The target is the C-terminal helix-turn-helix domain of a PucR-type protein from an unclassified Streptomyces. The site is mostly helical, spanning parts of Gly53 to Arg61 and Gln88 to Leu100.

Target sequence: MRWAETAVQLIKKDLLPQGEVLHCTERVEELVLLPAQELIDASARRCLAPLDGLSPTQSRRLAETLLAWIETPGGAPEVAARLGVHPQTARYRLRQIRELWGDAIDEPDQRFEMLLVLRAQRLRGDLAPAQD

The starting design, a 94-residue minibinder: SNERSVELQAMFSDGSQVAVEVDIHGDIIWLYVDFMRGDESLGKVRLKTKDKQEVINTLRKAGEERLKKIEDPKVRKEVIEAMEEIEKEVRALL

Predicted starting complex, target first:
């Protein structure tokens, strides 16, 4: 599918803004991830399965923390800054993530799949935007 | 609001800590209590219920079970006071 045609379909679904000039090469993440929602959901059921037993609130908090951790080269203080929480809170949530996934969060292919899924979820409004 | 939550932590002088999380979604209440020292779990409790009193009873029982394993009177006092303060916060949420 050509990128311009993909953008029109996403605008019709309210996933991209209407009435603005769209530069497709500046929207690569949106144009790749948002059309693939069924595949993203299938991948999420696999790679985020450890969240299934948690409350909706805790699941969202840990998913946001996992995304921040994958995106951040630093430790708990930098993750905390991105999330807008105290470093002790970020450290606790990262410990919960380690308990749920074990060593899988260190595996590069797993981290990449998690990154794709979590980025797609943030783009479609399931997760809070990152803080700068 | 259909969603309410609190996330509470306390640190103790023996290097241990407790994390308590209560989440309310509709009429379902989730309670998580985790006592730990570093990466070592010293006791965990999870509860999913519609019963507010069961939440309070489970929180108290988790504290009582932890206290059975603490000999230092200073640490015991710290844990008792923290769990009482945590219970007040949880009651206010419920």
């Amino acid at each position: 599918m050509r990128w311009a045609e993909t953008a029109v379909q996403l605008i019709k679904k309210d996933l991209l803004p209407q009435g603005e000039v769209l530069h497709c090469t500046e929207r690569v993440e949106e144009l790749v991830l948002l059309p693939a929602q069924e595949l993203i959901d299938a991948s999420a059921r696999r790679c985020l399965a450890p969240l299934d037993g948690l409350s909706p609130t805790q699941s969202r908090r840990l998913a946001e923390t996992l995304l921040a951790w994958i995106e951040t080269p630093g430790g708990a203080p930098e993750v905390a800054a991105r999330l807008g929480v105290h470093p002790q809170t970020a450290r606790y949530r990262l410990r919960q993530i380690r308990e749920l996934w074990g060593d899988a969060i260190d595996e590069p292919d797993q981290r990449f799949e998690m990154l794709l899924v979590l980025r797609a979820q943030r783009l479609r409004g399931d997760l809070a935007p990152a803080q700068d | 609001s259909n969603e309410r939550s609190v996330e509470l932590q306390a640190m103790f002088s023996d290097g241990s800590q407790v994390a308590v999380e209560v989440d309310i979604h509709g009429d379902i209440i989730w309670l998580y209590v985790d006592f730990m020292r570093g990466d070592e779990s010293l006791g965990k409790v999870r509860l999913k219920t519609k019963d507010k009193q069961e939440v309070i009873n489970t929180l108290r029982k988790a504290g009582e079970e932890r206290l059975k394993k603490i000999e230092d009177p200073k640490v015991r006092k710290e844990v008792i006071e923290a769990m009482e303060e945590i219970e007040k916060e949880v009651r206010a949420l419920l």

All structures and binding effects here are predictions from computer models, not measurements. Each round makes replacements in the binder's best version so far, called the parent sequence.

## Round 1: Position 9

Gln9Thr alters the first strand of the starting design, which has no reliable pose and thus no assignable contacts. The calculation disfavors it. The pose stays uncertain, offering no explanation, and Gln9 remains.

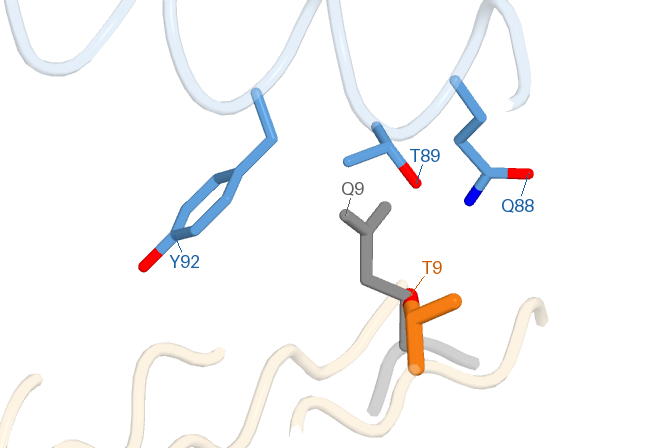
Gln9Thr near target Gln88, Thr89 and Tyr92, with the old side chain gray, the new one orange and target residues blue. These views use one predicted model apiece and draw its polar contacts as dashes; the discussion ignores those that don't recur across predictions.

## Round 2: Positions 19 and 41

Ala19Tyr and Ser41Thr change the second and fourth strands of the same unplaced binder. The modelled interface improves, and both enter the parent sequence. Tyr19 packs against target Tyr92, while Thr41 hydrogen-bonds to target Arg95. Either could help settle the binder on the site.

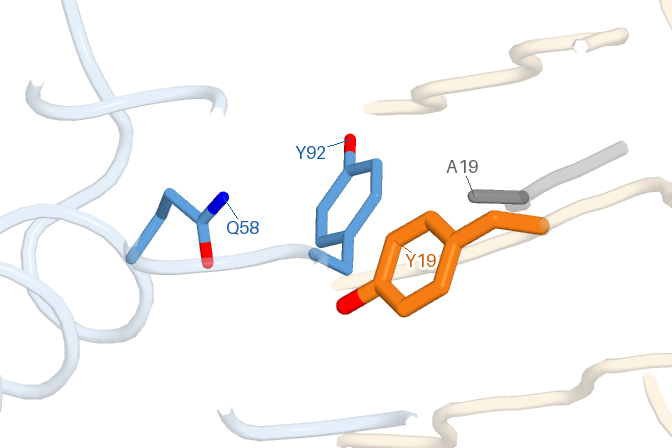
Ala19Tyr with target Gln58 and Tyr92.

## Round 3: Position 21

Glu21Phe replaces a second-strand residue that forms a salt bridge with target Arg61. The predicted effect is negative, so Glu21 stays. The binder loses its defined pose, probably because an uncharged ring cannot balance the arginine's charge.

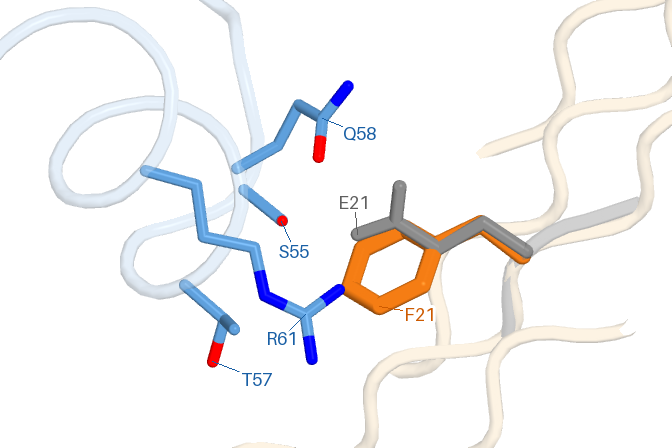
Glu21Phe with target Ser55, Thr57, Gln58 and Arg61.

## Round 4: Position 30

Trp30Ser changes a third-strand residue lying against target Leu54, Ser55 and Pro56. This is predicted to be severely damaging and is discarded. No reliable pose remains, suggesting that serine is too small to replace the broad tryptophan surface.

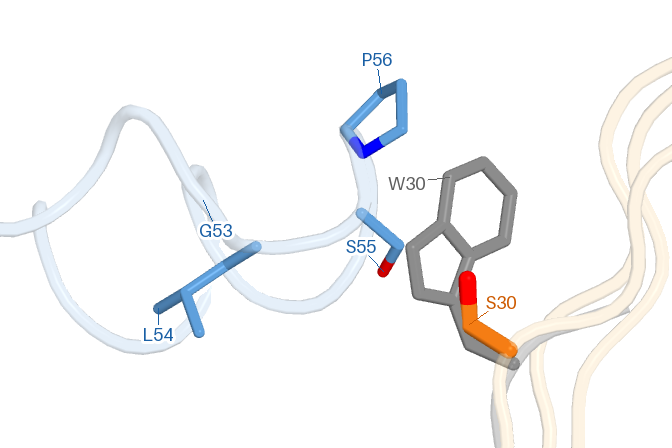
Trp30Ser with target Gly53 to Pro56.

## Round 5: Positions 34 and 36

Asp34Tyr and Met36Ile both alter the third strand. Asp34 packs against and hydrogen-bonds to target Tyr92, while Met36 rests on target Tyr92 and Arg95. The pair is disfavored by the calculation and dropped. The pose becomes uncertain; either the bulky ring or the stiffer, branched isoleucine may fit poorly.

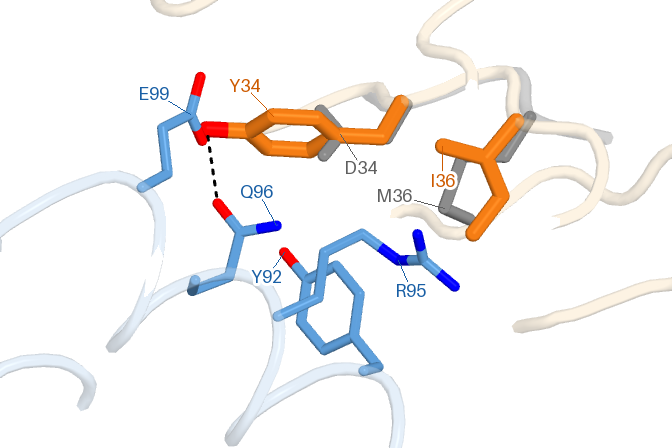
Asp34Tyr and Met36Ile with target Tyr92, Arg95, Gln96 and Glu99.

## Round 6: Positions 17, 77 and 93

Gln17Ser, Lys77Glu and Leu93Phe come together. Gln17 grazes target Gln88; the other two sit in the binder's second helix without persistent target contacts. The set is predicted to be advantageous and joins the parent sequence.

None of the new residues steadily touches the target. However, binder Gln9 gains a hydrogen bond to target Thr89, and the binder's Asp39 backbone gains one to target Arg95, while binder Asp23 loses its salt bridge with target Arg61. The benefit may be indirect.

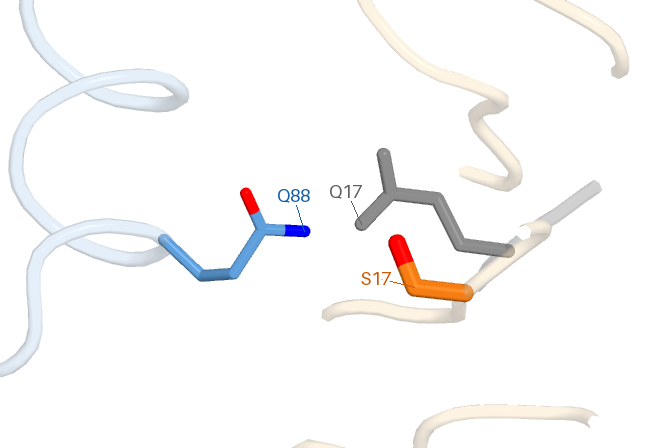
Gln17Ser with target Gln88.

## Round 7: Positions 19 and 23

Tyr19Asn and Asp23Asn change the second strand. Tyr19 packs against target Tyr92; Asp23 hydrogen-bonds to target Ser55 and lies against it and Thr57. The modelled interface deteriorates sharply, and neither is kept.

Both asparagines retain these contacts, but binder Glu7 loses its packing and salt bridge with target Arg61. Reduced aromatic surface or reduced negative charge could be responsible.

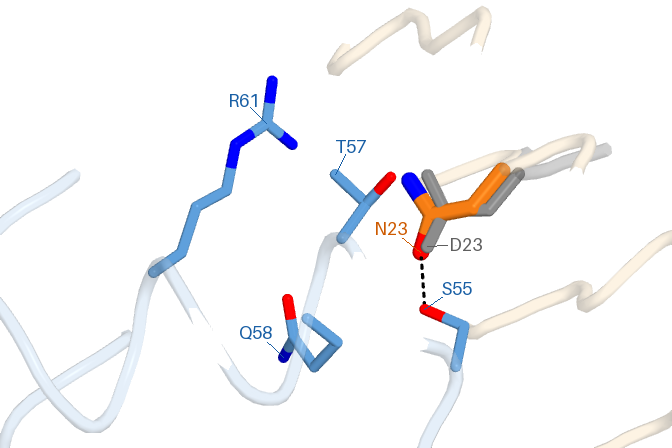
Asp23Asn with target Ser55, Thr57, Gln58 and Arg61.

## Round 8: Positions 30 and 39

Trp30Gln is paired with Asp39Glu. Trp30 covers target Leu54 to Pro56, and Asp39, in a loop, hydrogen-bonds through its backbone to target Arg95. The calculation strongly disfavors the pair, which is set aside. The binder can no longer be placed reliably. Given round 4, losing tryptophan could suffice, though Glu39 may contribute.

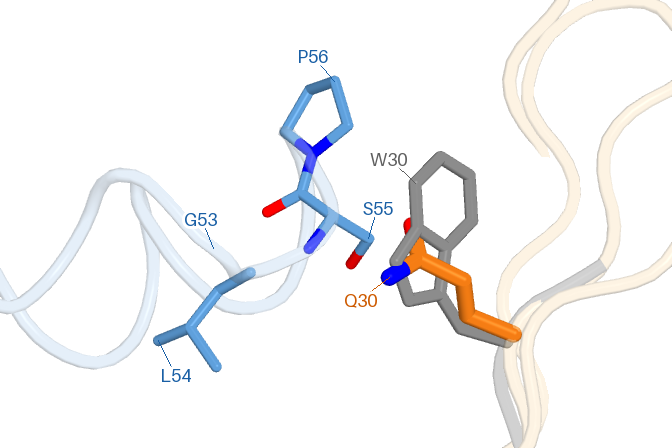
Trp30Gln with target Gly53 to Pro56.

## Round 9: Positions 5, 19 and 46

Ser5Gly, Tyr19His and Arg46Val span three strands. Ser5 and Arg46 hydrogen-bond to target Arg61 and Gln96, respectively, and Tyr19 meets target Tyr92. The predicted effect is negative, leaving the parent sequence unchanged.

His19 still packs against Tyr92, but Gly5 and Val46 make no lasting contact. Binder Asp34 trades its hydrogen bond with target Tyr92 for bonds to Arg95 and Gln96, and binder Asp39 loses its backbone bond. The lost polar contacts plausibly outweigh the gains.

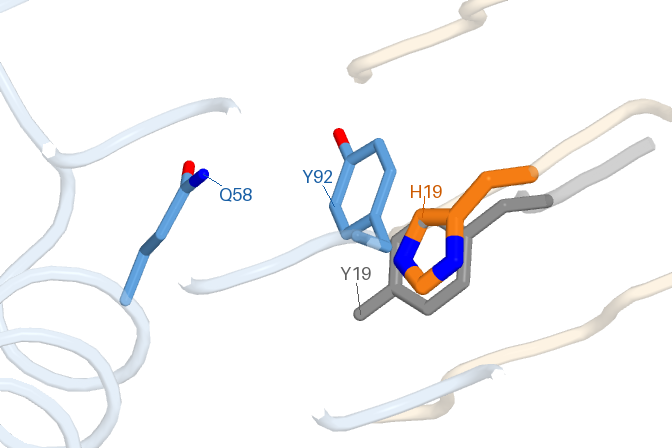
Tyr19His with target Gln58 and Tyr92.

## Round 10: Position 10

Ala10Gly removes a methyl group from a first-strand residue with no regular target contact. The calculation favors it, and it is carried forward. Gly10 makes no steady contact either, but binder Asp23 regains its salt bridge with target Arg61. A subtle adjustment of the strands may explain this.

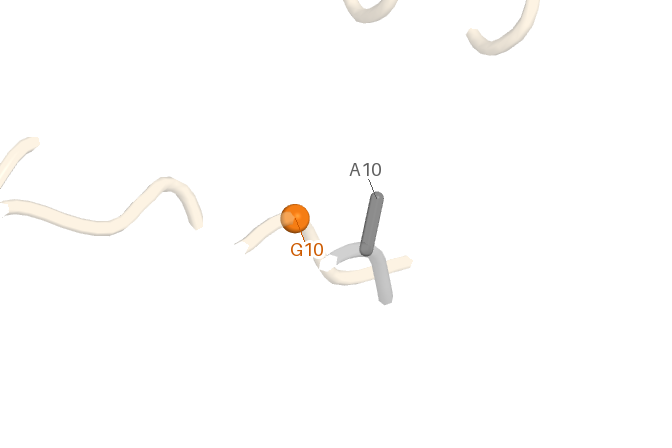
Ala10Gly, with no target residue close enough to draw.

## Round 11: Positions 7 and 21

Glu7Tyr and Glu21Leu replace residues that both form salt bridges with target Arg61. Glu7 also packs against that arginine and pairs with target Arg93. Predicted to be highly damaging, the replacements are dropped. The pose becomes unreliable, consistent with this positively charged patch needing acidic partners.

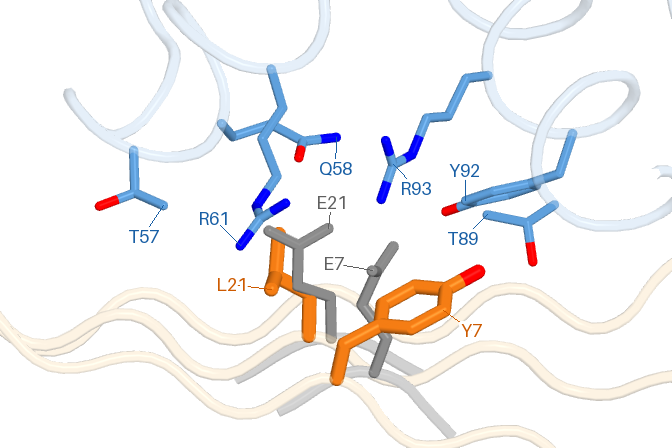
Glu7Tyr and Glu21Leu with target Thr57, Gln58, Arg61, Thr89, Tyr92 and Arg93.

## Round 12: Positions 23 and 25

Asp23Glu and His25Tyr enlarge two second-strand residues. Asp23 contacts target Ser55, Thr57 and Arg61; His25 rests on target Pro56 and hydrogen-bonds to Thr57, including its backbone. The modelled interface deteriorates badly, so the parent sequence stands. No dependable pose emerges. Since the charge is preserved, side-chain length or bulk is the likelier problem.

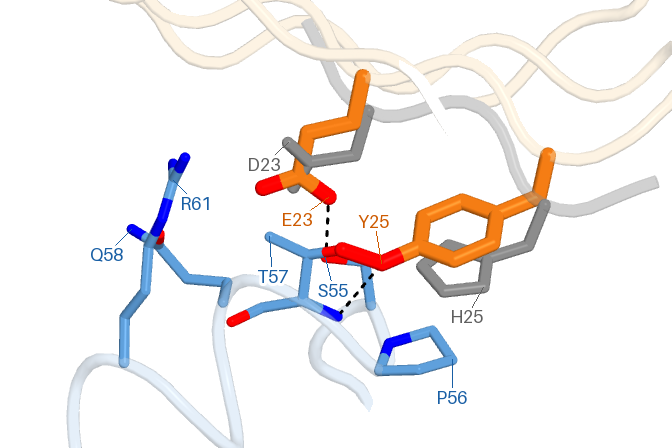
Asp23Glu and His25Tyr with target Ser55 to Gln58 and Arg61.

## Round 13: Positions 34 and 38

Asp34Leu accompanies Gly38Asp. Asp34 packs against and hydrogen-bonds to target Tyr92, while the loop residue Gly38 only brushes target Arg95. The predicted effect is positive, and both pass into the parent sequence.

Leu34 packs against target Tyr92 and Arg95, and Asp38 lightly touches target Arg91. Binder Gln9 switches from target Thr89 to Tyr92, which also gains a hydrogen bond from binder Ser17. Binder Tyr32 loses contact with target Leu54 and Ser55. Leucine may suit the tyrosine ring and the arginine's hydrocarbon stem, although its effect is not isolated.

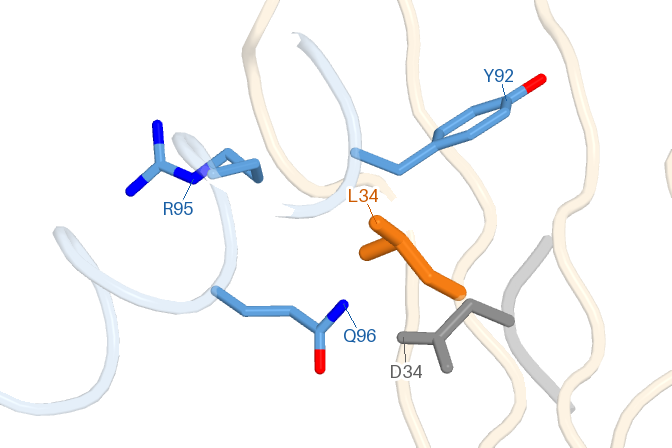
Asp34Leu with target Tyr92, Arg95 and Gln96.

## Round 14: Positions 11 and 43

Met11Gln and Gly43Ala affect the first and fourth strands. Met11 packs against target Gln88, whereas Gly43 has no stable contact. The pair is predicted to be tolerated but brings no clear gain and is not adopted.

Gln11 only skims target Gln88 and Tyr92, and Ala43 remains unengaged. A new hydrogen bond from binder Trp30 to the target's Gly53 backbone may offset the reduced packing.

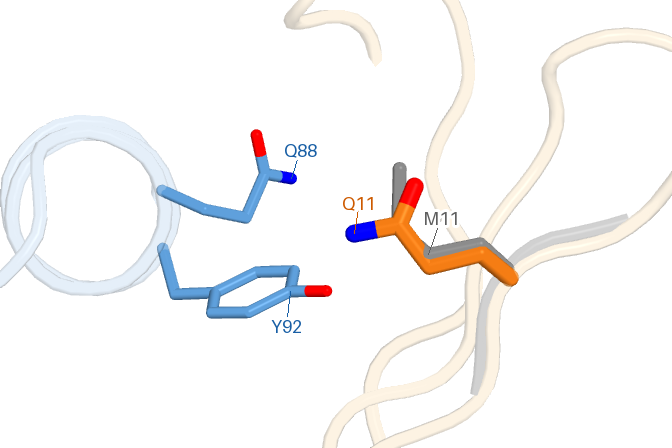
Met11Gln with target Gln88 and Tyr92.

## Round 15: Positions 3 and 28

Glu3Ser is combined with Ile28Thr. Glu3 forms a salt bridge with target Arg60, and Ile28 has no consistent partner on the target. The predicted effect is essentially neutral, so the parent sequence is retained.

Ser3 just grazes target Thr57, and Thr28 makes no steady contact. Binder Trp30 and Arg46 gain hydrogen bonds to the target's Gly53 backbone and Gln58, respectively. The Arg60 salt bridge appears replaceable.

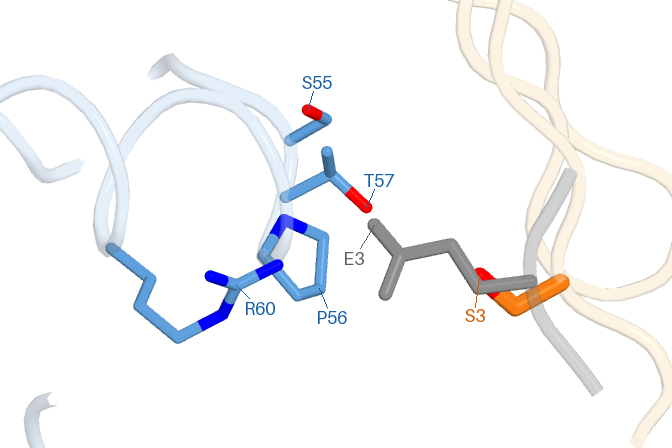
Glu3Ser with target Ser55, Pro56, Thr57 and Arg60.

## Round 16: Position 41

Thr41Tyr replaces a residue that hydrogen-bonds to target Arg95 and Glu99. It is strongly disfavored by the calculation, and Thr41 stays.

Tyr41 packs against Arg95 but makes neither hydrogen bond. Binder Met36, Glu40 and Arg46 also lose contacts with target Arg91, Arg95 and Gln96, respectively. The ring probably carries the hydroxyl too far out and disturbs its neighbors.

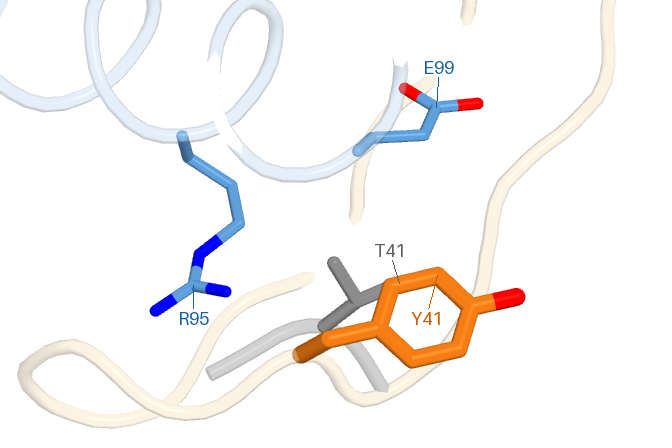
Thr41Tyr with target Arg95 and Glu99.

## Round 17: Positions 3 and 21

Glu3Lys and Glu21Gln replace the salt-bridge partners of target Arg60 and Arg61, respectively; Glu21 also packs against target Gln58. The predicted effect is strongly negative, and both are discarded.

Lys3 finds no steady partner. Gln21 still packs against Gln58 and hydrogen-bonds to it, but loses the salt bridge. Binder Asp23 and Glu40 lose theirs with target Arg61 and Arg95. A more positive binder likely suits this arginine-rich surface poorly.

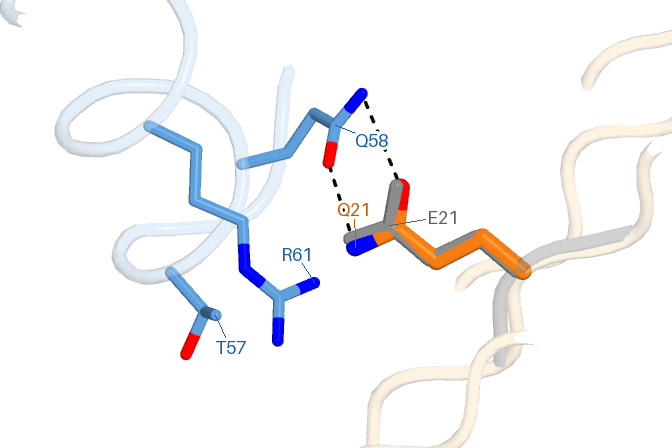
Glu21Gln with target Thr57, Gln58 and Arg61.

## What the predictions favor

The best design, from round 13, carries Ala10Gly, Gln17Ser, Ala19Tyr, Asp34Leu, Gly38Asp, Ser41Thr, Lys77Glu and Leu93Phe. Its interface is modelled with confidence and predicted to be far better than the start's.

Final sequence: SNERSVELQGMFSDGSSVYVEVDIHGDIIWLYVLFMRDDETLGKVRLKTKDKQEVINTLRKAGEERLKKIEDPKVREEVIEAMEEIEKEVRAFL

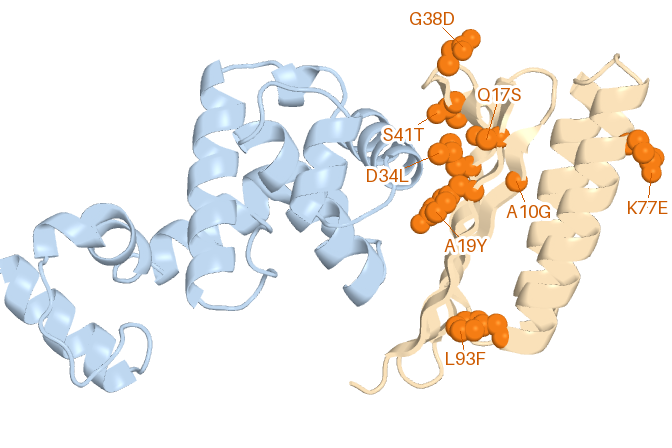
The final complex, with the target pale blue, the binder pale orange and side chains that differ from the start as orange spheres.

The predictions favor acidic binder residues at positions 7, 21 and 23, around target Arg61. They also favor tryptophan at binder position 30, covering target Gly53 to Pro56, and a small hydroxyl-bearing residue, threonine, at 41, facing target Arg95 and Glu99. Positions 21, 30 and 41 have the clearest support, since each was changed alone.

Around target Tyr92 and Arg95, the preferred models use aromatic and hydrophobic packing from binder Tyr19, Leu34 and Met36, with Gln9 and Ser17 hydrogen-bonding to the tyrosine. Binder positions 3 and 11 appear more forgiving, though lysine at 3 is suspect.

The calculations argue against removing negative charge near target Arg61, shrinking binder Trp30, putting a bulky ring at binder position 41, or enlarging binder Asp23 and His25 together.